# Binder design against a putative pre-16S rRNA nuclease

The target is a putative pre-16S rRNA nuclease from Armatimonadota.

Target sequence: MTGLPTAGRIMALDIGSRTIGVAISDETRTIGQPLLTLERPSEGIRRPIGALRRLVKEWAITEIVVGLPLTLDGEMGAQAHRAEAFAETLRHRLGLPVALQDERLTTYEADEALREDGLTPQERKQHVDAVAASLILRRYLAARAGSC

Starting minibinder: MTPEEKLKKAIKKFLKTKDLFKFAKEVFDIGEEAGAEEIKKLAKKYRKLIEKNKLLREEKERIYNILKVGEIQAKEREANQ

All structures and binding changes here are a computer model's predictions, not measurements.

## K68→E and E71→R

The starting design is the first parent sequence, the best design so far. On binder helix 4, K68 packs against target A113 and L114, hydrogen-bonds to the A113 backbone and forms a salt bridge with D117. Binder E71 lies near the similarly charged target E116 and D117.

In the variant with K68→E and E71→R, the predicted bond with the target is far weaker than in the parent sequence. The model cannot place the binder reliably. An acid at 68 may be repelled by D117, but the two replacements are not separated.

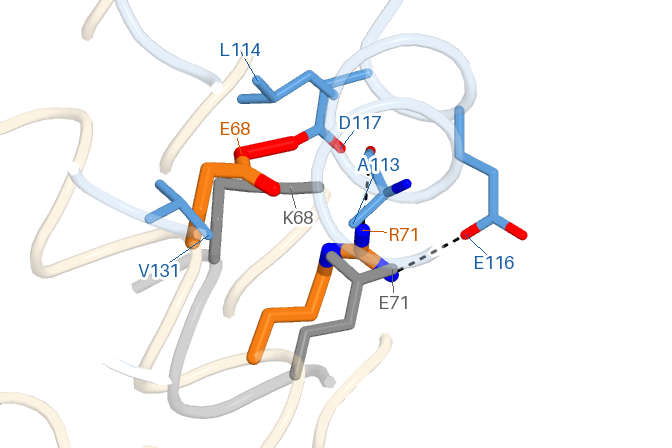
K68→E and E71→R near target A113, L114, E116 and D117, with old side chains gray, new ones orange and target residues blue. These views use one predicted model apiece and draw its polar contacts as dashes; the description keeps to bonds found in a majority of the models.

## F21→D and A24→Y

On binder helix 2, F21 rests against target I24, S25, D26 and Q33, while A24 touches Q33.

Predicted binding after F21→D and A24→Y is weaker. D21 gains a salt bridge with target R9 and a hydrogen bond to Q33 but leaves I24 and S25. Y24 spreads over target I31, G32 and Q33. The new contacts may not repay the lost phenyl packing, though either replacement could be responsible.

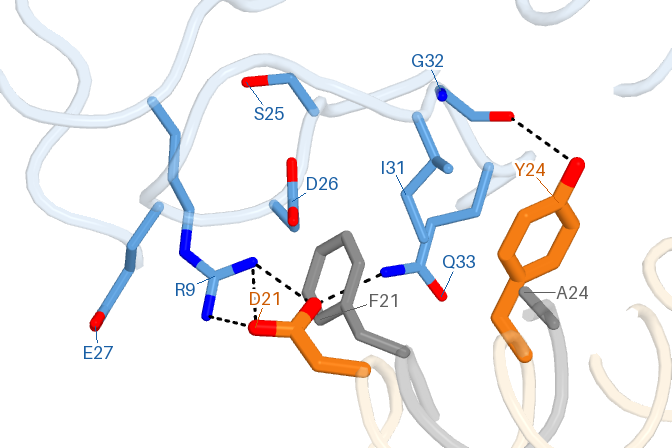
F21→D and A24→Y with target R9, S25, D26 and I31 to Q33.

## N65→F

Binder N65, on helix 4, packs against target P34 and V131 and hydrogen-bonds to H127.

Swap in N65→F and the binder is predicted to bind much more weakly. The ring touches all three residues but cannot make the hydrogen bond. Binder Y64 also loses its packing on H127, and I66 its packing on P34, suggesting that the site needs a small polar group and that bulk displaces the neighbors.

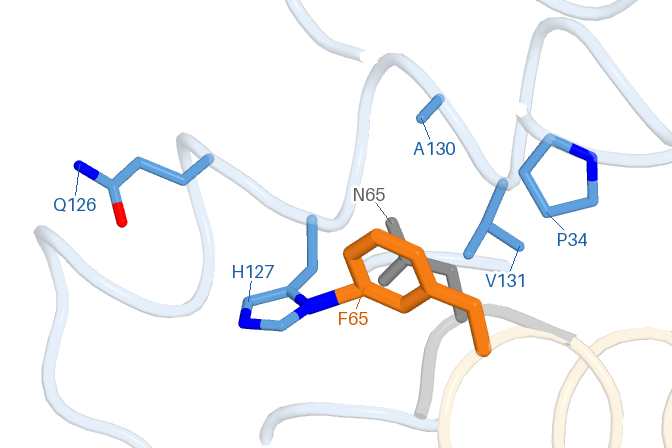
N65→F among target P34, H127 and V131.

## Q73→I

Further along helix 4, binder Q73 lies against target R138 and hydrogen-bonds to it.

With Q73→I, predicted affinity for the target increases. I73 keeps the packing without the hydrogen bond, and arginine's hydrocarbon stem plausibly suits a nonpolar partner. Nearby contacts also shift: binder E32 pairs with R138 and I72 reaches target A110, while V69 loses some packing. Q73→I is carried forward in the new parent sequence.

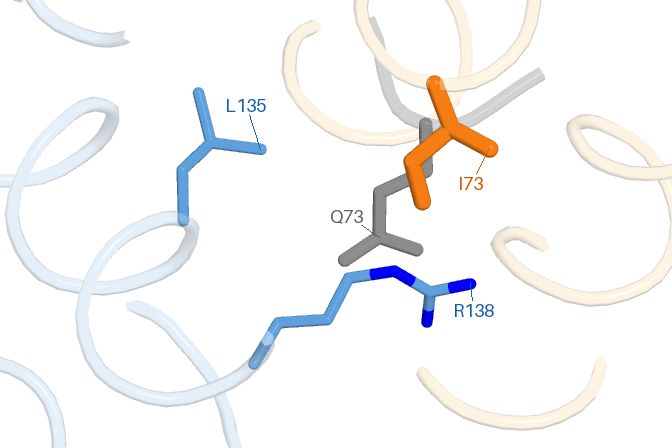
Q73→I beside target L135 and R138.

## F28→W and K44→P

Binder F28, on helix 2, packs against target I31. K44, on helix 3, only grazes target E116.

Next to the parent sequence, the variant with F28→W and K44→P is predicted to bind far worse. W28 still meets I31, P44 makes no lasting contact, and binder I72 loses target E109 and A110. Proline lacks the backbone NH a helix needs and may distort helix 3, although the larger tryptophan could also contribute.

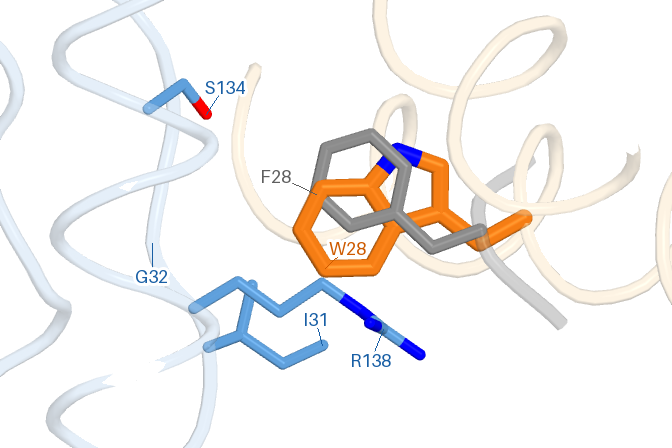
F28→W near target I31, G32, S134 and R138.

## L20→F and E61→I

Binder L20, on helix 2, brushes target Q33, and E61, on helix 4, packs against target H127.

Once L20→F and E61→I are introduced, binding is expected to increase relative to the parent sequence. F20 makes a backbone hydrogen bond with Q33, and I61 keeps the H127 contact. Binder F21 gains packing on target R9, A24 on Q33, and R57 hydrogen-bonds to Q126, although the E32 salt bridge disappears. Better seating of helix 2 or removal of the acid at 61 could explain the gain. Both replacements join Q73→I in the parent sequence.

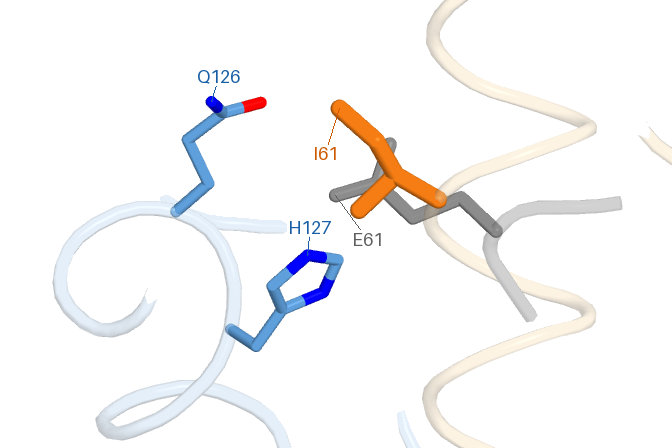
E61→I beside target Q126 and H127.

## L49→V

Binder L49, on helix 3, has no persistent contact with the target.

In the L49→V variant, the predicted bond is about as strong as in the parent sequence. Valine makes no contact either, which probably explains the tolerance. The parent sequence is kept.

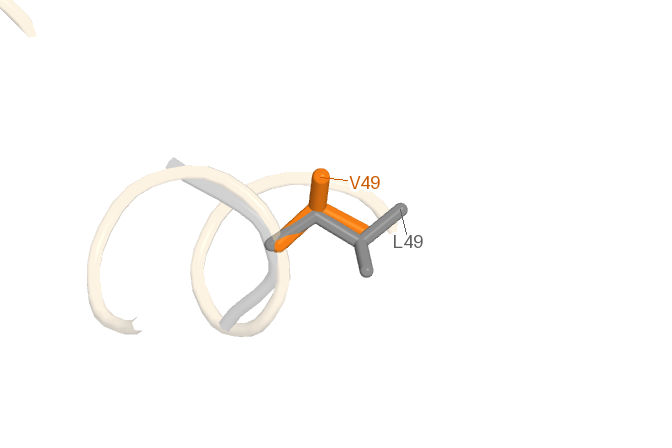
L49→V, with no target residue close enough to show.

## L49→V and R57→K

The replacement at noncontacting L49 is now paired with one on helix 4, where binder R57 hydrogen-bonds to target Q126.

Predicted binding after L49→V and R57→K is essentially the same. V49 stays clear of the target and K57 only skims Q126, so that hydrogen bond appears to contribute little.

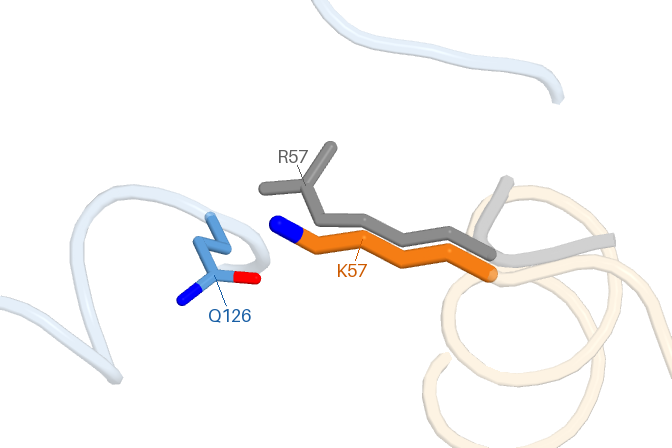
R57→K beside target Q126.

## F20→L and Y64→L

Binder F20 has its backbone hydrogen bond with target Q33. Y64, on helix 4, packs against target L114, L119 and H127 and hydrogen-bonds to D117.

Swap in F20→L and Y64→L and the result is a much weaker predicted binder. L20 touches target W59 instead, L64 retains only H127, and binder R62 loses its hydrogen bonds to Q33 and the P34 backbone. Leucine at 64 probably cannot span the patch that the ring covers, but the reversion at 20 may share the cost.

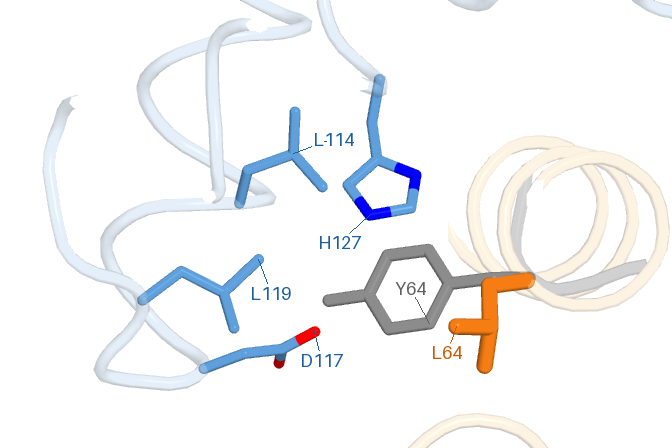
Y64→L among target L114, D117, L119 and H127.

## R57→K and I63→V

On binder helix 4, R57 hydrogen-bonds to target Q126, while I63 makes no regular target contact.

With R57→K and I63→V, affinity will probably stay put. Neither new residue holds a contact, and gains and losses elsewhere seem to balance. The Q126 bond again looks dispensable.

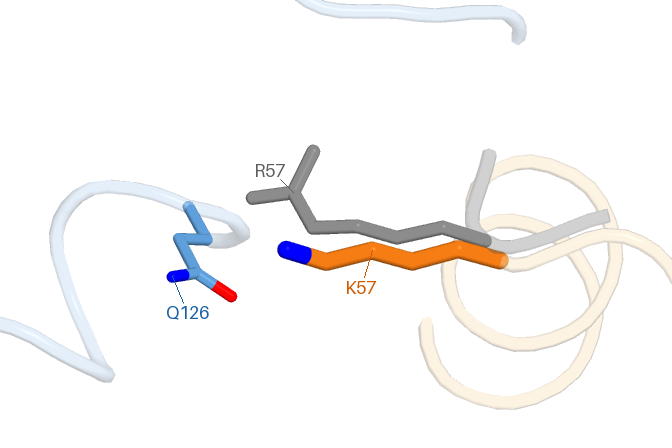
R57→K near target Q126.

## E59→Q

Binder E59 is on helix 4 but does not engage the target.

Next to the parent sequence, the E59→Q variant is predicted to bind about equally well. Q59 also stays out of contact, so this charge seems unimportant to the interface.

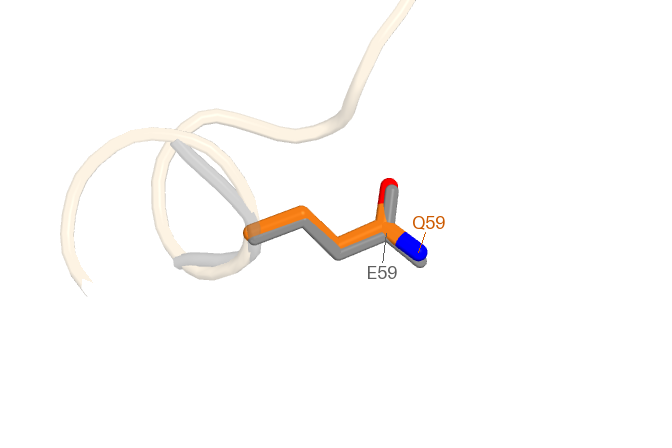
E59→Q, with no target residue within drawing range.

## K12→E and E59→Q

Neither binder K12, on helix 1, nor E59 has a lasting target contact.

Once K12→E and E59→Q are made, binding is expected to stay level with the parent sequence. Both remain off the interface, which likely makes even a charge reversal tolerable. Binder E76 loses a salt bridge to target R138 without evident cost.

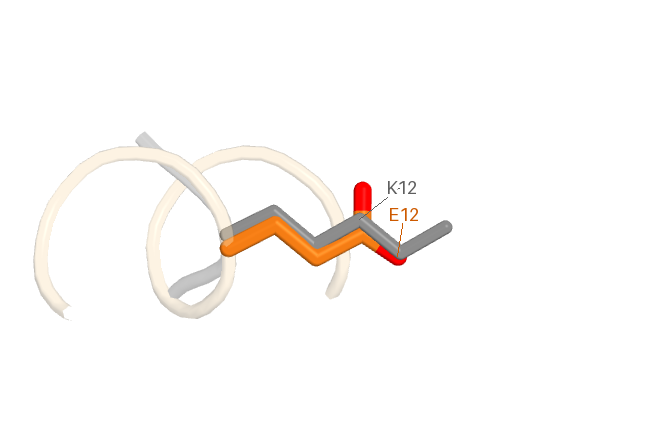
K12→E, with no target residue near enough to appear.

## K68→F

In the current parent sequence, binder K68 packs against target A113, L114 and V131, hydrogen-bonds to the A113 backbone and pairs with D117.

In the K68→F variant, the predicted bond with the target is about as strong as before. F68 gives up the polar contacts and packs against target L114, L119, H127 and V131, while binder Y64 loses L114 and its bond to D117. Added nonpolar packing may offset these losses.

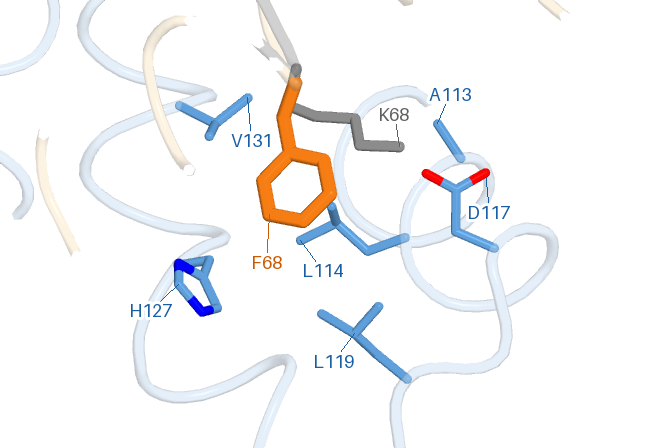
K68→F among target L114, D117, L119, H127 and V131.

## Y64→F

Binder Y64 lays its ring on target L114, L119 and H127 and hydrogen-bonds to D117.

Predicted binding after Y64→F is practically unchanged. F64 preserves the packing and loses the hydrogen bond. Taken with the leucine variant, this suggests that the ring matters more than the hydroxyl.

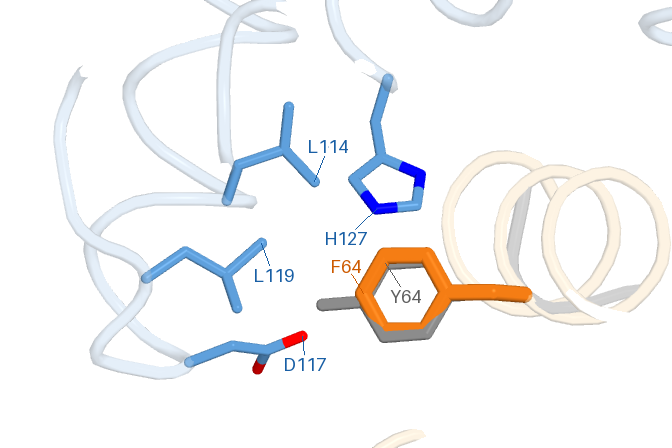
Y64→F with target L114, D117, L119 and H127.

## R47→L and E76→A

Binder R47, on helix 3, forms a salt bridge with target D117. E76, on helix 4, pairs with target R138 and R139 but also sits near the acidic E109.

Swap in R47→L and E76→A and the binder is expected to bind much like the parent sequence. Neither new side chain holds on to the target. These salt bridges may be worth little in water, or relief of the E109 repulsion may compensate.

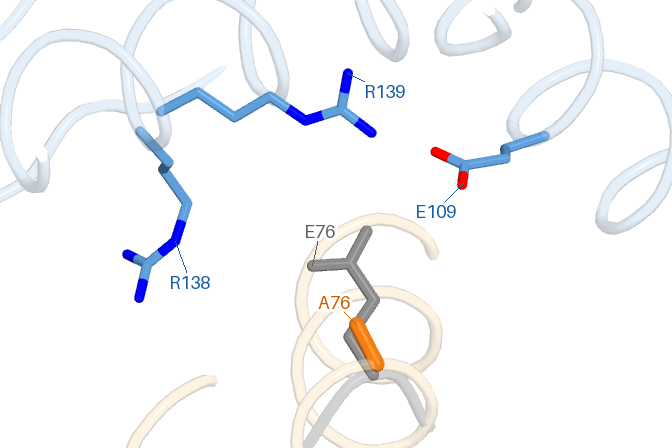
E76→A near target E109, R138 and R139.

## R62→S and N65→F

Binder R62, on helix 4, hydrogen-bonds to target Q33 and the P34 backbone and packs against L35. N65 touches target P34, H127 and V131 and hydrogen-bonds to H127.

With R62→S and N65→F, predicted affinity decreases sharply, and no dependable bound arrangement emerges. N65→F alone was already very costly in an earlier parent sequence, so the effect of shortening R62 remains unknown.

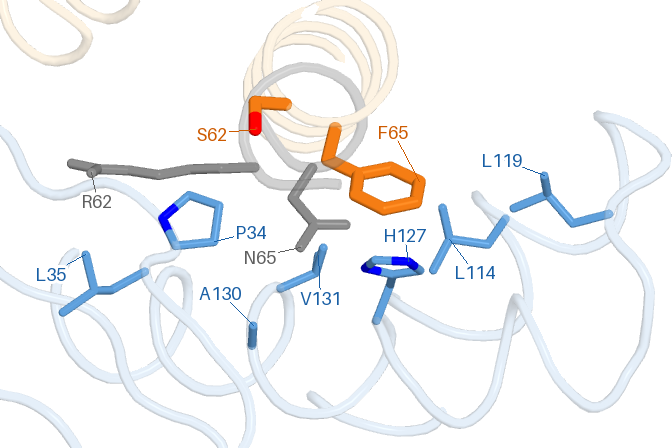
R62→S and N65→F near target P34, L35, H127 and V131.

## I61→A

Binder I61 packs against target H127.

Next to the parent sequence, the I61→A variant is predicted to bind about equally well. Alanine scarcely reaches H127, binder N65 loses its packing there, and R57 loses its bond to Q126. The earlier gain from L20→F and E61→I therefore probably does not depend on isoleucine's bulk.

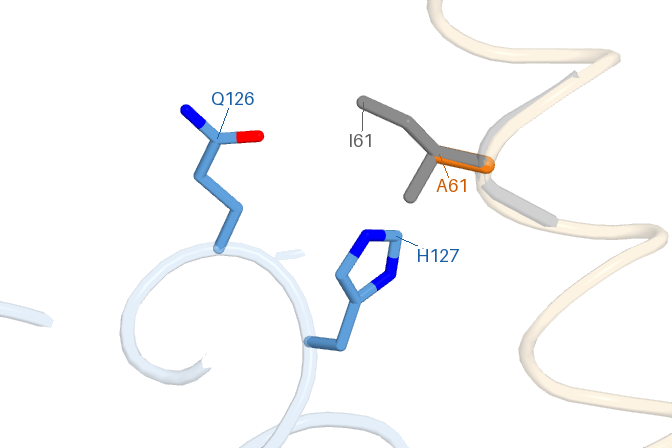
I61→A beside target Q126 and H127.

## K68→I

Binder K68 combines packing on target A113, L114 and V131 with polar bonds to the A113 backbone and D117.

Once K68→I is in place, binding is expected to stay level with the parent sequence. I68 packs against L114, D117 and V131, while binder K44 gains a hydrogen bond to the target E116 backbone and R47 touches L119. As with phenylalanine, nonpolar contact seems an adequate substitute for the charge.

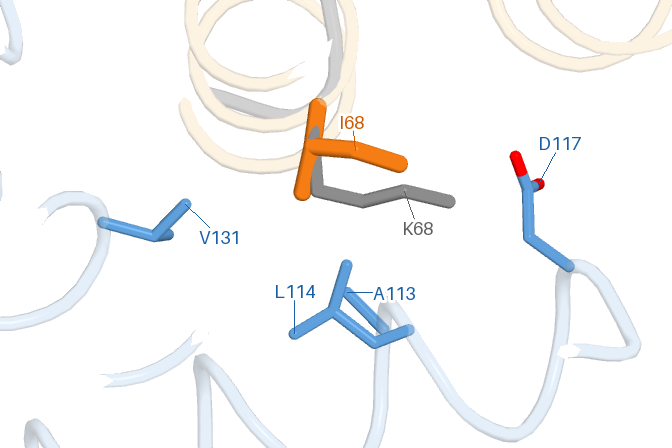
K68→I among target A113, L114, D117 and V131.

## The resulting design

The best design carries L20→F, E61→I and Q73→I. It is predicted to bind far better than the starting design, with a confidently modelled interface.

Final sequence: MTPEEKLKKAIKKFLKTKDFFKFAKEVFDIGEEAGAEEIKKLAKKYRKLIEKNKLLREEKIRIYNILKVGEIIAKEREANQ

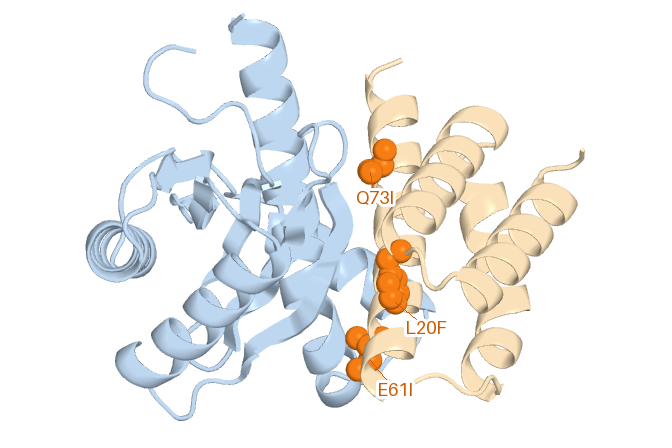
The final complex, with the target pale blue, the binder pale orange and side chains that differ from the start as orange spheres.

## What the predictions favor

Binder helix 4 carries most of the interface. The predictions favor asparagine over a bulky ring at 65, against target P34, H127 and V131, and an aromatic ring, tyrosine or phenylalanine, at 64, over target L114 and L119. Position 68 accepts lysine, phenylalanine or isoleucine, all able to pack on L114 and V131. At 73, isoleucine is preferred to glutamine against target R138. Binder R62, I66, V69 and I72 also make contacts, but none is tested alone.

Helix 2 covers target I24 to D26, I31 and Q33, and the best design has phenylalanine at 20, 21 and 28 and alanine at 24. F20 is favored jointly with I61, where alanine serves about as well. Changes at binder 12, 47, 49, 57, 59, 63 and 76 make little predicted difference.

The clearest replacement to avoid is N65→F. The predictions also disfavor K68→E with E71→R, F21→D with A24→Y, F28→W with K44→P, and F20→L with Y64→L, although the cost within each pair is unresolved. Overall, this target appears to reward well-fitted packing around the polar contact at binder 65 more than additional salt bridges.